Client: The target is an ABC transporter ATP-binding protein from Ligilactobacillus: MTTALEVKHINKKYKNKVVLNDINFSIQSGEIVALIGKNGAGKSTLINIITKLIQQDSGQSKIFEKEKFDRNLIGVMMQENISLDRITVKEIIKLIRTYYRNPMSYQAILALSELQNYTNHPMDKLSGGQKRKLQFALTLAGNPDLIFLDEPTVGMDAESRTKFWKHIDELKKQGKTFLITSHYLEELEKVANRFIFLHNQKIIFDGSLNEMGKQLKKVQVTFNSELIEDIFNKLPAVLRVSELNHHYTLITSDVNSLITQLVPYLSAIDNLEIRQQNLDTLMDSLIRNEE

The starting minibinder is: MLKELLDKVNVNNPVELRIAIFLFFKQKNPDDFTEEDIEELKEVVDLLQKNISKESSEEEIFNIYQQAYPDASDEEAYKFVEKLFK

Folding the sequences together gives this model.
């Protein structure tokens, strides 16, 4: 396993407002790592520091073991699009190709952008989704090994987002490494194998979705029953009971224990479902536990 | 004006800076650059040199010039770069 990114003790503030406080983590080659958190939590600031677009106040980061990394090894797709008149799709692709030692072919970049019919079209005349597709293609133009993607699917329709994430998975299979932010958390759950959660200027979680679920240990069990609420409220594994029209929702941190405790009542229970929390609800639970 | 183009990009991003320089070159023929235009370009050279050597900056400007003016000879591009880095 080769370390693609190492971040040690990074701190950043703007005019006394702390944005990042002692950030530490590393990324191994071949990982798809999701950087999650609320807007304004410091995600873009962290990416900007790692990619040397802005300077940290203290700490260091290394890309493939070097602080002053080779620009050909990384691709960076920032949240904001560049929209300039007088430059066409064809011109920007050709221009960016000359920045790199071993670039993708013009045709490969064009195909990735899905702008084959727009080569003479100015960048500022593209739709938001078209601009994102072009920027993604340009991000990959140098055949990078480590790719930073900040909200890469904003402005894309659902079909385009599905194609995008499929392509990310294909690049991972080729050994590419990613650090990605996105507000489409359900889609991110399907492609990322590791989640770094940035909250209140700090990393409050770093691990797999399965590890996050185990740490929080909160699962919903739902069913219909004519039994009175007090029966379920007294079960040791139950953290919370709610009921509406004989439909029960039980919250537990130990689903196996709860199911075991429900066995005597199964003949009086219908439509039993066990629901794992999704990434969004796990994030909310992590925030509450941080208090 | 180059300054207007620089306001549209993140000047700490070398790729965006490259785009801005290219668009500045496309605004007019090389023979039409004023001394003011050359001074603006020298400010951009300082930005490039934050992250790369002087020699690499010269090569980068040379390549951008050739992309903006594909009919220019290598000698014409080199001569312009020489003037810019003096």
């Amino acid at each position: 396993m080769t370390t693609a990114l190492e971040v040690k003790h990074i701190n950043k503030k703007y005019k006394n407002k702390v944005v990042l406080n002692d950030i530490n983590f590393s990324i191994q080659s071949g990982e798809i790592v999701a950087l999650i958190g609320k807007n304004g939590a410091g995600k873009s600031t962290l990416i900007n520091i790692i990619t040397k677009l802005i300077q940290q106040d203290s700490g260091q980061s290394k890309i493939f073991e070097k602080e002053k990394f080779d620009r050909n090894l990384i691709g960076v797709m920032m949240q904001e699009n560049i929209s300039l008149d007088r430059i066409t799709v064809k011109e920007i692709i050709k221009l960016i190709r000359t920045y790199y030692r071993n670039p993708m072919s013009y045709q490969a970049i064009l195909a990735l952008s899905e702008l084959q019919n727009y080569t003479n079209h100015p960048m500022d005349k593209l739709s938001g989704g078209q601009k994102r597709k072009l920027q993604f293609a340009l991000t990959l133009a140098g055949n990078p090994d480590l790719i930073f993607l900040d909200e890469p699917t904003v402005g894309m329709d659902a079909e385009s987002r599905t194609k995008f994430w499929k392509h990310i998975d294909e690049l991972k299979k080729q050994g590419k490494t990613f650090l990605i932010t996105s507000h489409y958390l359900e889609e991110l759950e399907k492609v990322a194998n590791r989640f770094i959660f940035l909250h209140n200027q700090k990393i409050i979680f770093d691990g797999s979705l399965n590890e996050m679920g185990k740490q929080l240990k909160k699962v919903q069990v739902t069913f219909n029953s004519e039994l009175i609420e007090d029966i379920f409220n007294k079960l040791p594994a139950v953290l919370r009971v709610s009921e509406l029209n004989h439909h029960y929702t039980l919250i537990t941190s130990d689903v196996n224990s709860l199911i075991t405790q429900l066995v005597p009542y199964l003949s009086a229970i219908d439509n039993l479902e066990i629901r794992q929390q999704n990434l969004d609800t796990l994030m909310d639970s992590l925030i509450r536990n941080e208090e | 004006m180059l300054k207007e183009l620089l306001d549209k990009v993140n000047v700490n991003n070398p790729v965006e800076l490259r785009i801005a320089i290219f668009l500045f070159f496309k605004q007019k023929n090389p023979d039409d650059f004023t001394e003011e235009d050359i001074e603006e370009l020298k400010e951009v050279v300082d930005l490039l040199q934050k992250n790369i050597s002087k020699e690499s900056s010269e090569e980068e400007i040379f390549n951008i010039y050739q992309q903006a003016y594909p009919d220019a000879s290598d000698e014409e591009a080199y001569k312009f770069v020489e003037k810019l880095f003096k």

Consultant: Every structure and every effect on binding here is computed by a model rather than measured.

Client: The first mutant is I19T. The binder's Ile19, in helix 2, rests against the target's Ile92 and Ile96.

Consultant: Predicted affinity decreases. Thr19 touches the target's Leu84, Ile87, Ile92 and Leu95 but loses Ile96. These greasy surroundings probably suit a small, polar side chain poorly.

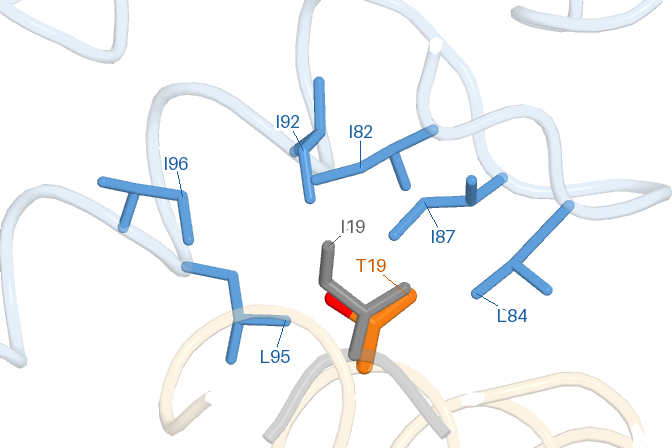
I19T beside the target's Ile92, Leu95 and Ile96, with the old side chain gray, the new one orange and target residues blue. Only one of the repeated predictions is pictured each time, with dashes for its possible hydrogen bonds; only those that persist from model to model count as bonds in the text.

Client: What about L23A? Leu23, a turn further along, contacts the target's loop residues Leu84 and Ile87.

Consultant: It comes out ahead in the prediction and becomes the running best. Ala23 keeps only Ile87. Elsewhere, the binder's Gln67 gains a hydrogen bond to the target's Thr98, while its Glu60 loses a salt bridge to the target's Arg71. Leucine may have been too bulky for the helix to settle against this loop.

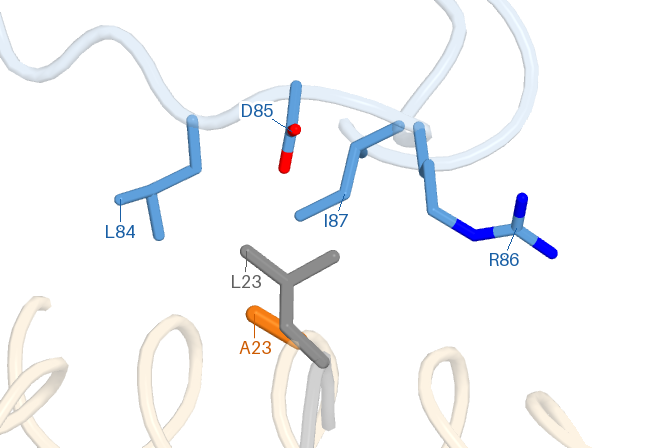
L23A with the target's Leu84 and Ile87.

Client: Next is R18F+D74E. Arg18, in helix 2, lies against the target's Leu95 and Tyr99 and hydrogen-bonds to Thr98 and the Leu95 backbone. Asp74, in helix 5, has no lasting target contact.

Consultant: This mutant is less likely to bind, by the model. The binder shifts, Phe18 touches only Tyr99, and Glu74 makes no stable contact. The lost hydrogen bonds could matter, but neither substitution can be blamed separately.

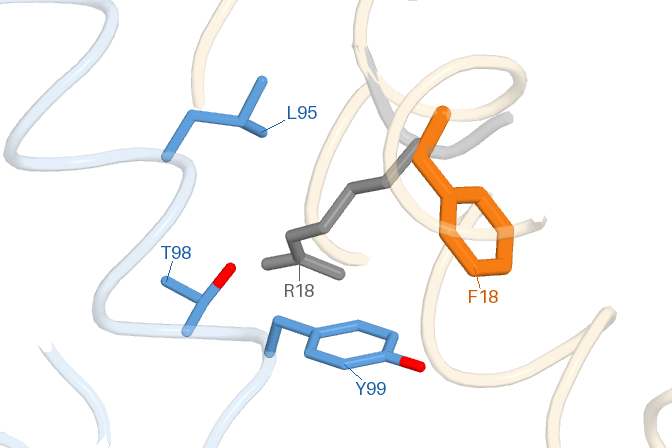
R18F with the target's Leu95, Thr98 and Tyr99.

Client: And R18Q alone, replacing that same arginine?

Consultant: It is expected to hurt. Gln18 still touches the target's Leu95 and Tyr99 but forms neither hydrogen bond. It may offer too little reach for those bonds and too little nonpolar surface to compensate.

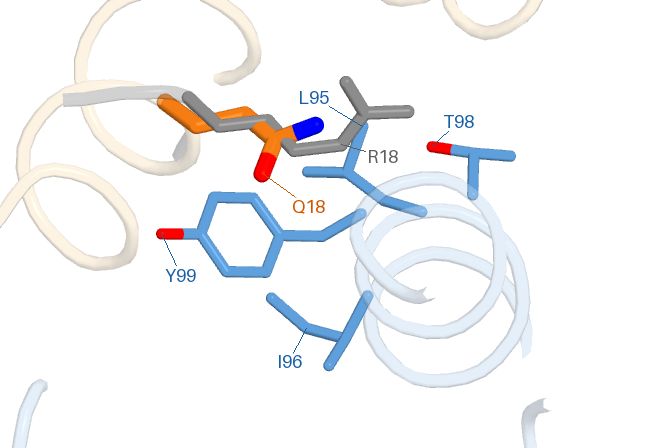
R18Q with the target's Leu95, Thr98 and Tyr99.

Client: How does E16Y fare? Glu16, in helix 2, leans on the target's Ile82.

Consultant: Predicted affinity decreases sharply. Tyr16 keeps Ile82, adds the target's Met78 and hydrogen-bonds to its Gln135, while the binder's Pro14 loses the target's Tyr99. Extra contacts are no guarantee: glutamate's charge or shape may matter more.

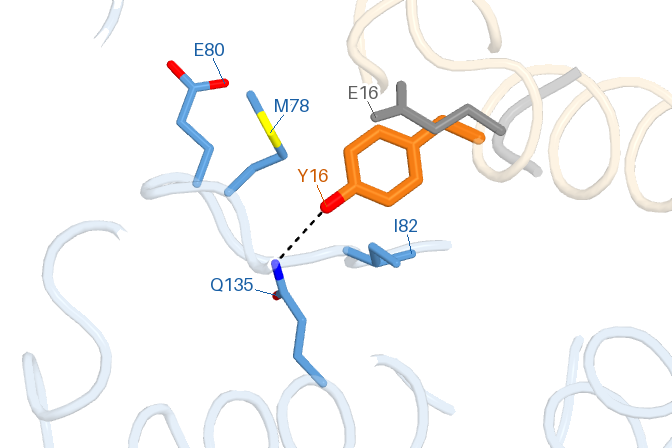
E16Y with the target's Met78, Ile82 and Gln135.

Client: What does R18Y do in place of the arginine that meets the target's Leu95, Thr98 and Tyr99?

Consultant: It is predicted to be severely damaging. The model cannot place the binder reliably, so there are no new contacts to explain the result.

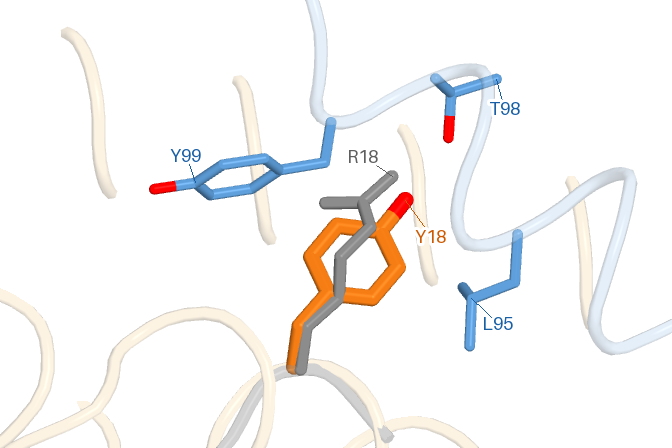
R18Y laid onto the earlier design's pose, with the target's Leu95, Thr98 and Tyr99.

Client: Take L5Q+E60F. Leu5, in helix 1, only grazes the target's Leu84, and Glu60, in helix 4, only grazes its Tyr99.

Consultant: The pair is predicted to be tolerated, with no real gain, so the running best stays. Gln5 brushes the target's Leu84 and Asp85, and Phe60 settles against Tyr99, but the binder's Gln67 loses its hydrogen bonds. Gains and losses may cancel.

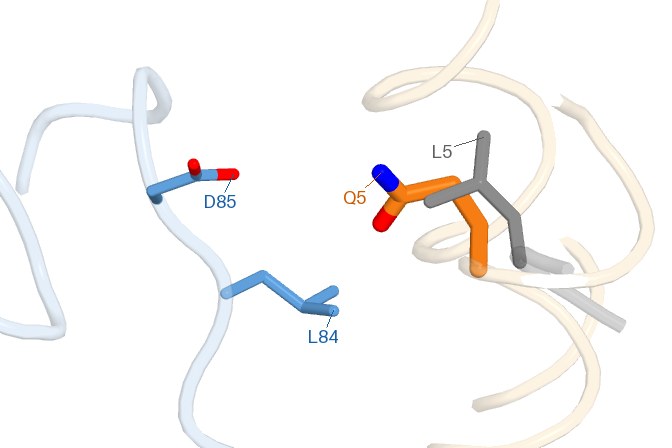
L5Q with the target's Leu84 and Asp85.

Client: What about E16N, at the glutamate touching the target's Ile82?

Consultant: It comes out far behind in the prediction. Asn16 still touches Ile82, though the binder's Pro14 loses the target's Arg71 and Tyr99. Both asparagine and tyrosine remove a negative charge, which may be important, but no salt bridge appears here to confirm that.

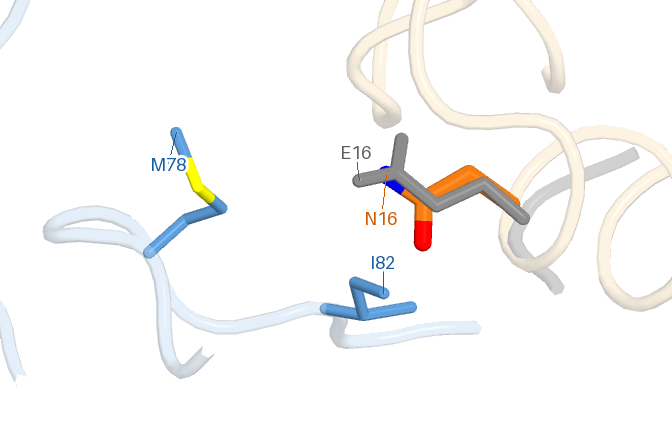
E16N with the target's Met78 and Ile82.

Client: Then A23V. Ala23 touches just the target's Ile87.

Consultant: Predicted affinity is essentially unchanged, and alanine stays. Val23 reaches both Leu84 and Ile87, while the binder's Arg18 loses its hold on the target's Leu95. The site seems to accept small nonpolar residues more readily than leucine.

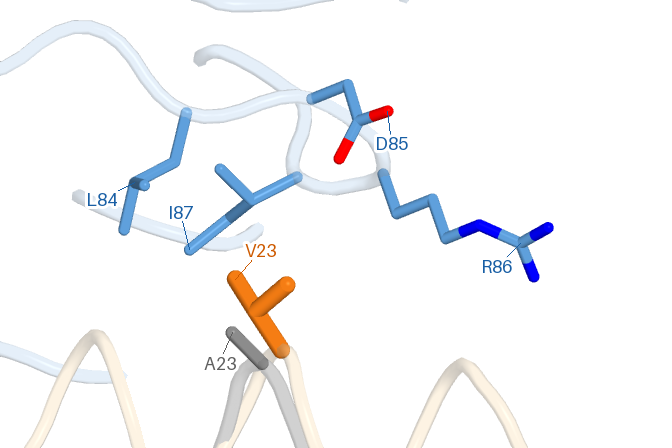
A23V with the target's Leu84 and Ile87.

Client: And N51V? Asn51, in helix 3, makes no consistent contact with the target.

Consultant: The mutant is far less likely to bind, by the model, which finds no convincing arrangement for the complex. Interface contacts don't explain this. Asparagine often favors the ends of helices and valine does not, so the binder's own shape may suffer.

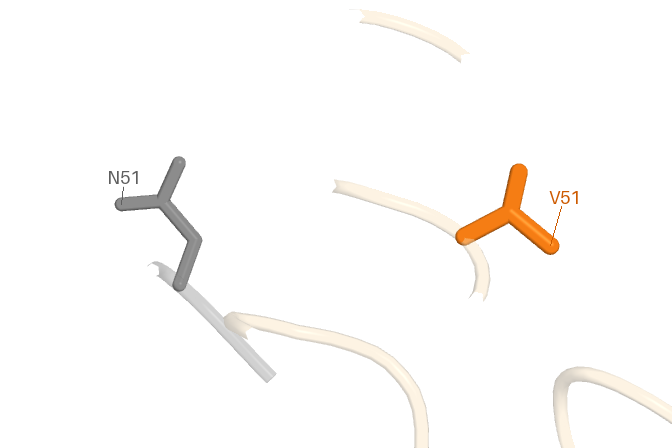
N51V laid onto the earlier design's pose, with no target residue near enough to draw.

Client: Next is N13L+I19M. Asn13, in a loop, touches the target's Leu53, and Ile19 sits against its Ile82, Ile92 and Ile96.

Consultant: Together they are expected to hurt badly. Leu13 hardly reaches Leu53, while Met19 keeps isoleucine's partners and adds Leu84. The binder's Lys8 loses Leu84, and its Gln67 loses the target's Leu95. The fit may be disturbed more widely, though either substitution could be responsible.

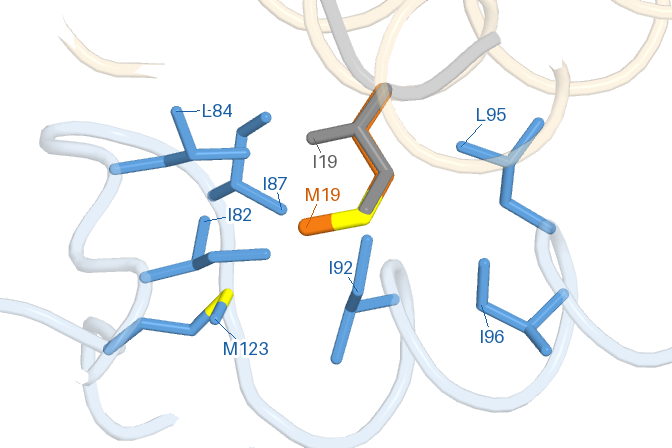
I19M with the target's Ile82, Leu84, Ile92 and Ile96.

Client: What about Q67V? Gln67, in helix 4, touches the target's Leu95 and Thr98, hydrogen-bonding to Thr98 and the Leu95 backbone.

Consultant: Predicted affinity increases, making this the running best. Val67 nestles against the target's Lys94 and Leu95. The binder's Ile64 also reaches Leu95, though Arg18 leaves it, and Glu60 regains its salt bridge with the target's Arg71. Nonpolar cover for Leu95 is plausibly worth more than the hydrogen bonds given up.

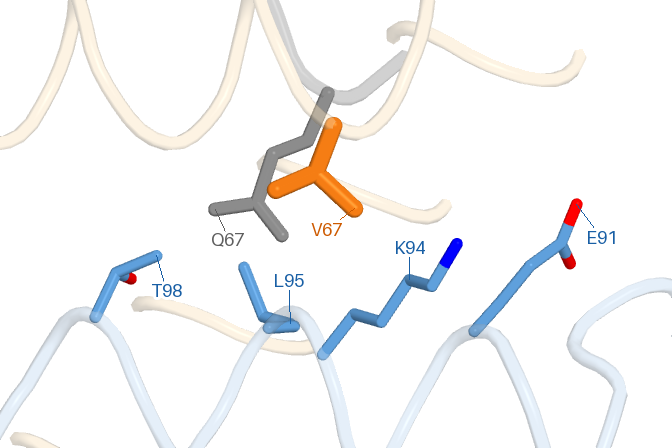
Q67V with the target's Lys94, Leu95 and Thr98.

Client: And K26Y? Lys26, in helix 2, forms a salt bridge with the target's Glu91.

Consultant: The prediction puts it far behind. Tyr26 lies against the target's Arg86 and Glu91 and hydrogen-bonds to Glu91. A neutral hydroxyl is probably a poor replacement for a positive charge opposite this acid.

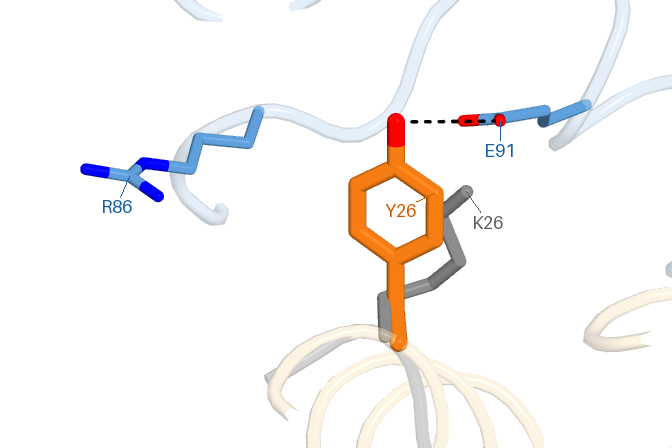
K26Y with the target's Arg86 and Glu91.

Client: Consider R18F+S56E. Arg18 now hydrogen-bonds to the target's Thr98 and touches its Tyr99. Ser56, in helix 4, has no persistent target contact.

Consultant: This pair is predicted to be advantageous and becomes the running best. Phe18 covers both Leu95 and Tyr99, while Glu56 makes no lasting contact. The binder's Val9 gains the target's Leu84, and its Glu60 gains Tyr99. Unlike in R18F+D74E, Val67 is present and arginine has already lost its Leu95 bond, so replacing it may cost less. The second substitution also differs, however, so phenylalanine cannot take sole credit.

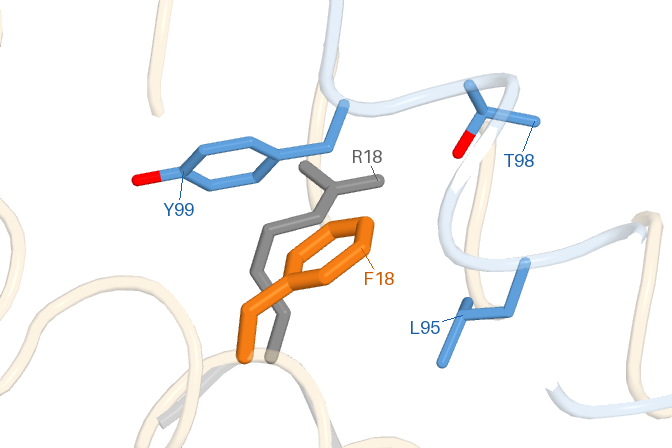
R18F with the target's Leu95, Thr98 and Tyr99.

Client: What about F18Q+N51L? Phe18 rests on the target's Leu95 and Tyr99, and Asn51 only skims its Lys68.

Consultant: Predicted affinity decreases steeply, and no trustworthy placement of the binder emerges. Glutamine at 18 and a nonpolar residue at 51 were each unfavorable earlier, so both may contribute.

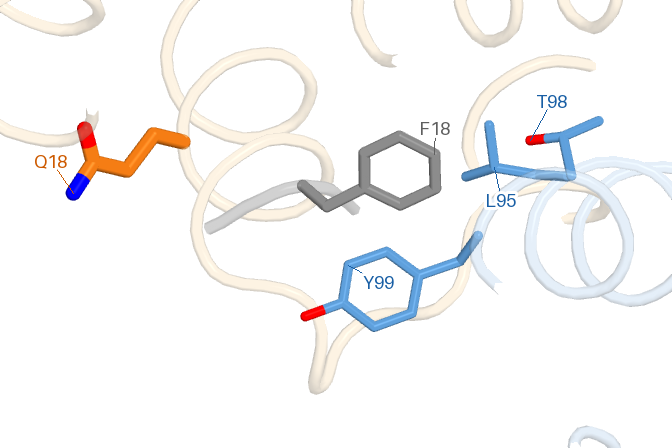
F18Q laid onto the earlier design's pose, with the target's Leu95, Thr98 and Tyr99.

Client: Which design is best overall?

Consultant: The one carrying L23A+Q67V+R18F+S56E. It has a confidently modelled interface and is far more likely to bind than the start, by the model. Its sequence is: MLKELLDKVNVNNPVELFIAIFAFFKQKNPDDFTEEDIEELKEVVDLLQKNISKEESEEEIFNIYQVAYPDASDEEAYKFVEKLFK

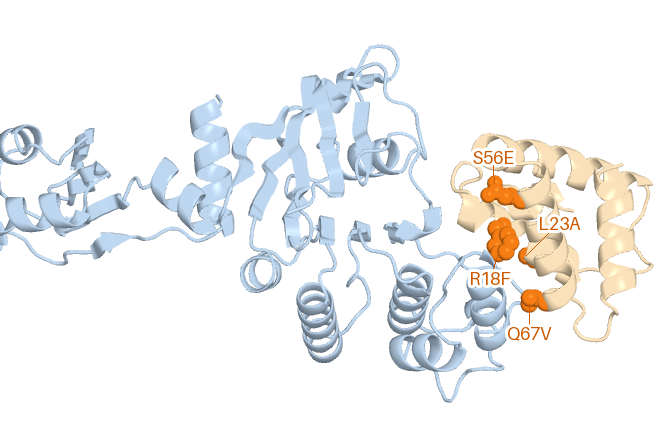
The final complex, with the target pale blue, the binder pale orange and side chains that differ from the start as orange spheres.

Client: What does this target want from a binder?

Consultant: The predictions favor nonpolar cover for the target's helix from Glu91 to Tyr99 and the adjoining loop bearing Ile82, Leu84 and Ile87. The binder's helix 2 supplies most of it: Ile19 meets Ile82, Ile92 and Ile96, Phe22 meets Ile87 and Leu95, and a small alanine or valine at 23 fits the loop. From helix 4, Val67 adds cover for Leu95. Phe18 suits Leu95 and Tyr99, though the evidence comes only alongside Val67 and Glu56.

Around that core, the model favors the binder's positive Lys26 opposite the target's Glu91, and keeping the binder's Glu16 and Asn51, whose contacts don't explain their importance. It disfavors tyrosine or asparagine at 16, glutamine or tyrosine at 18, threonine at 19, leucine at 23, tyrosine at 26 and valine at 51.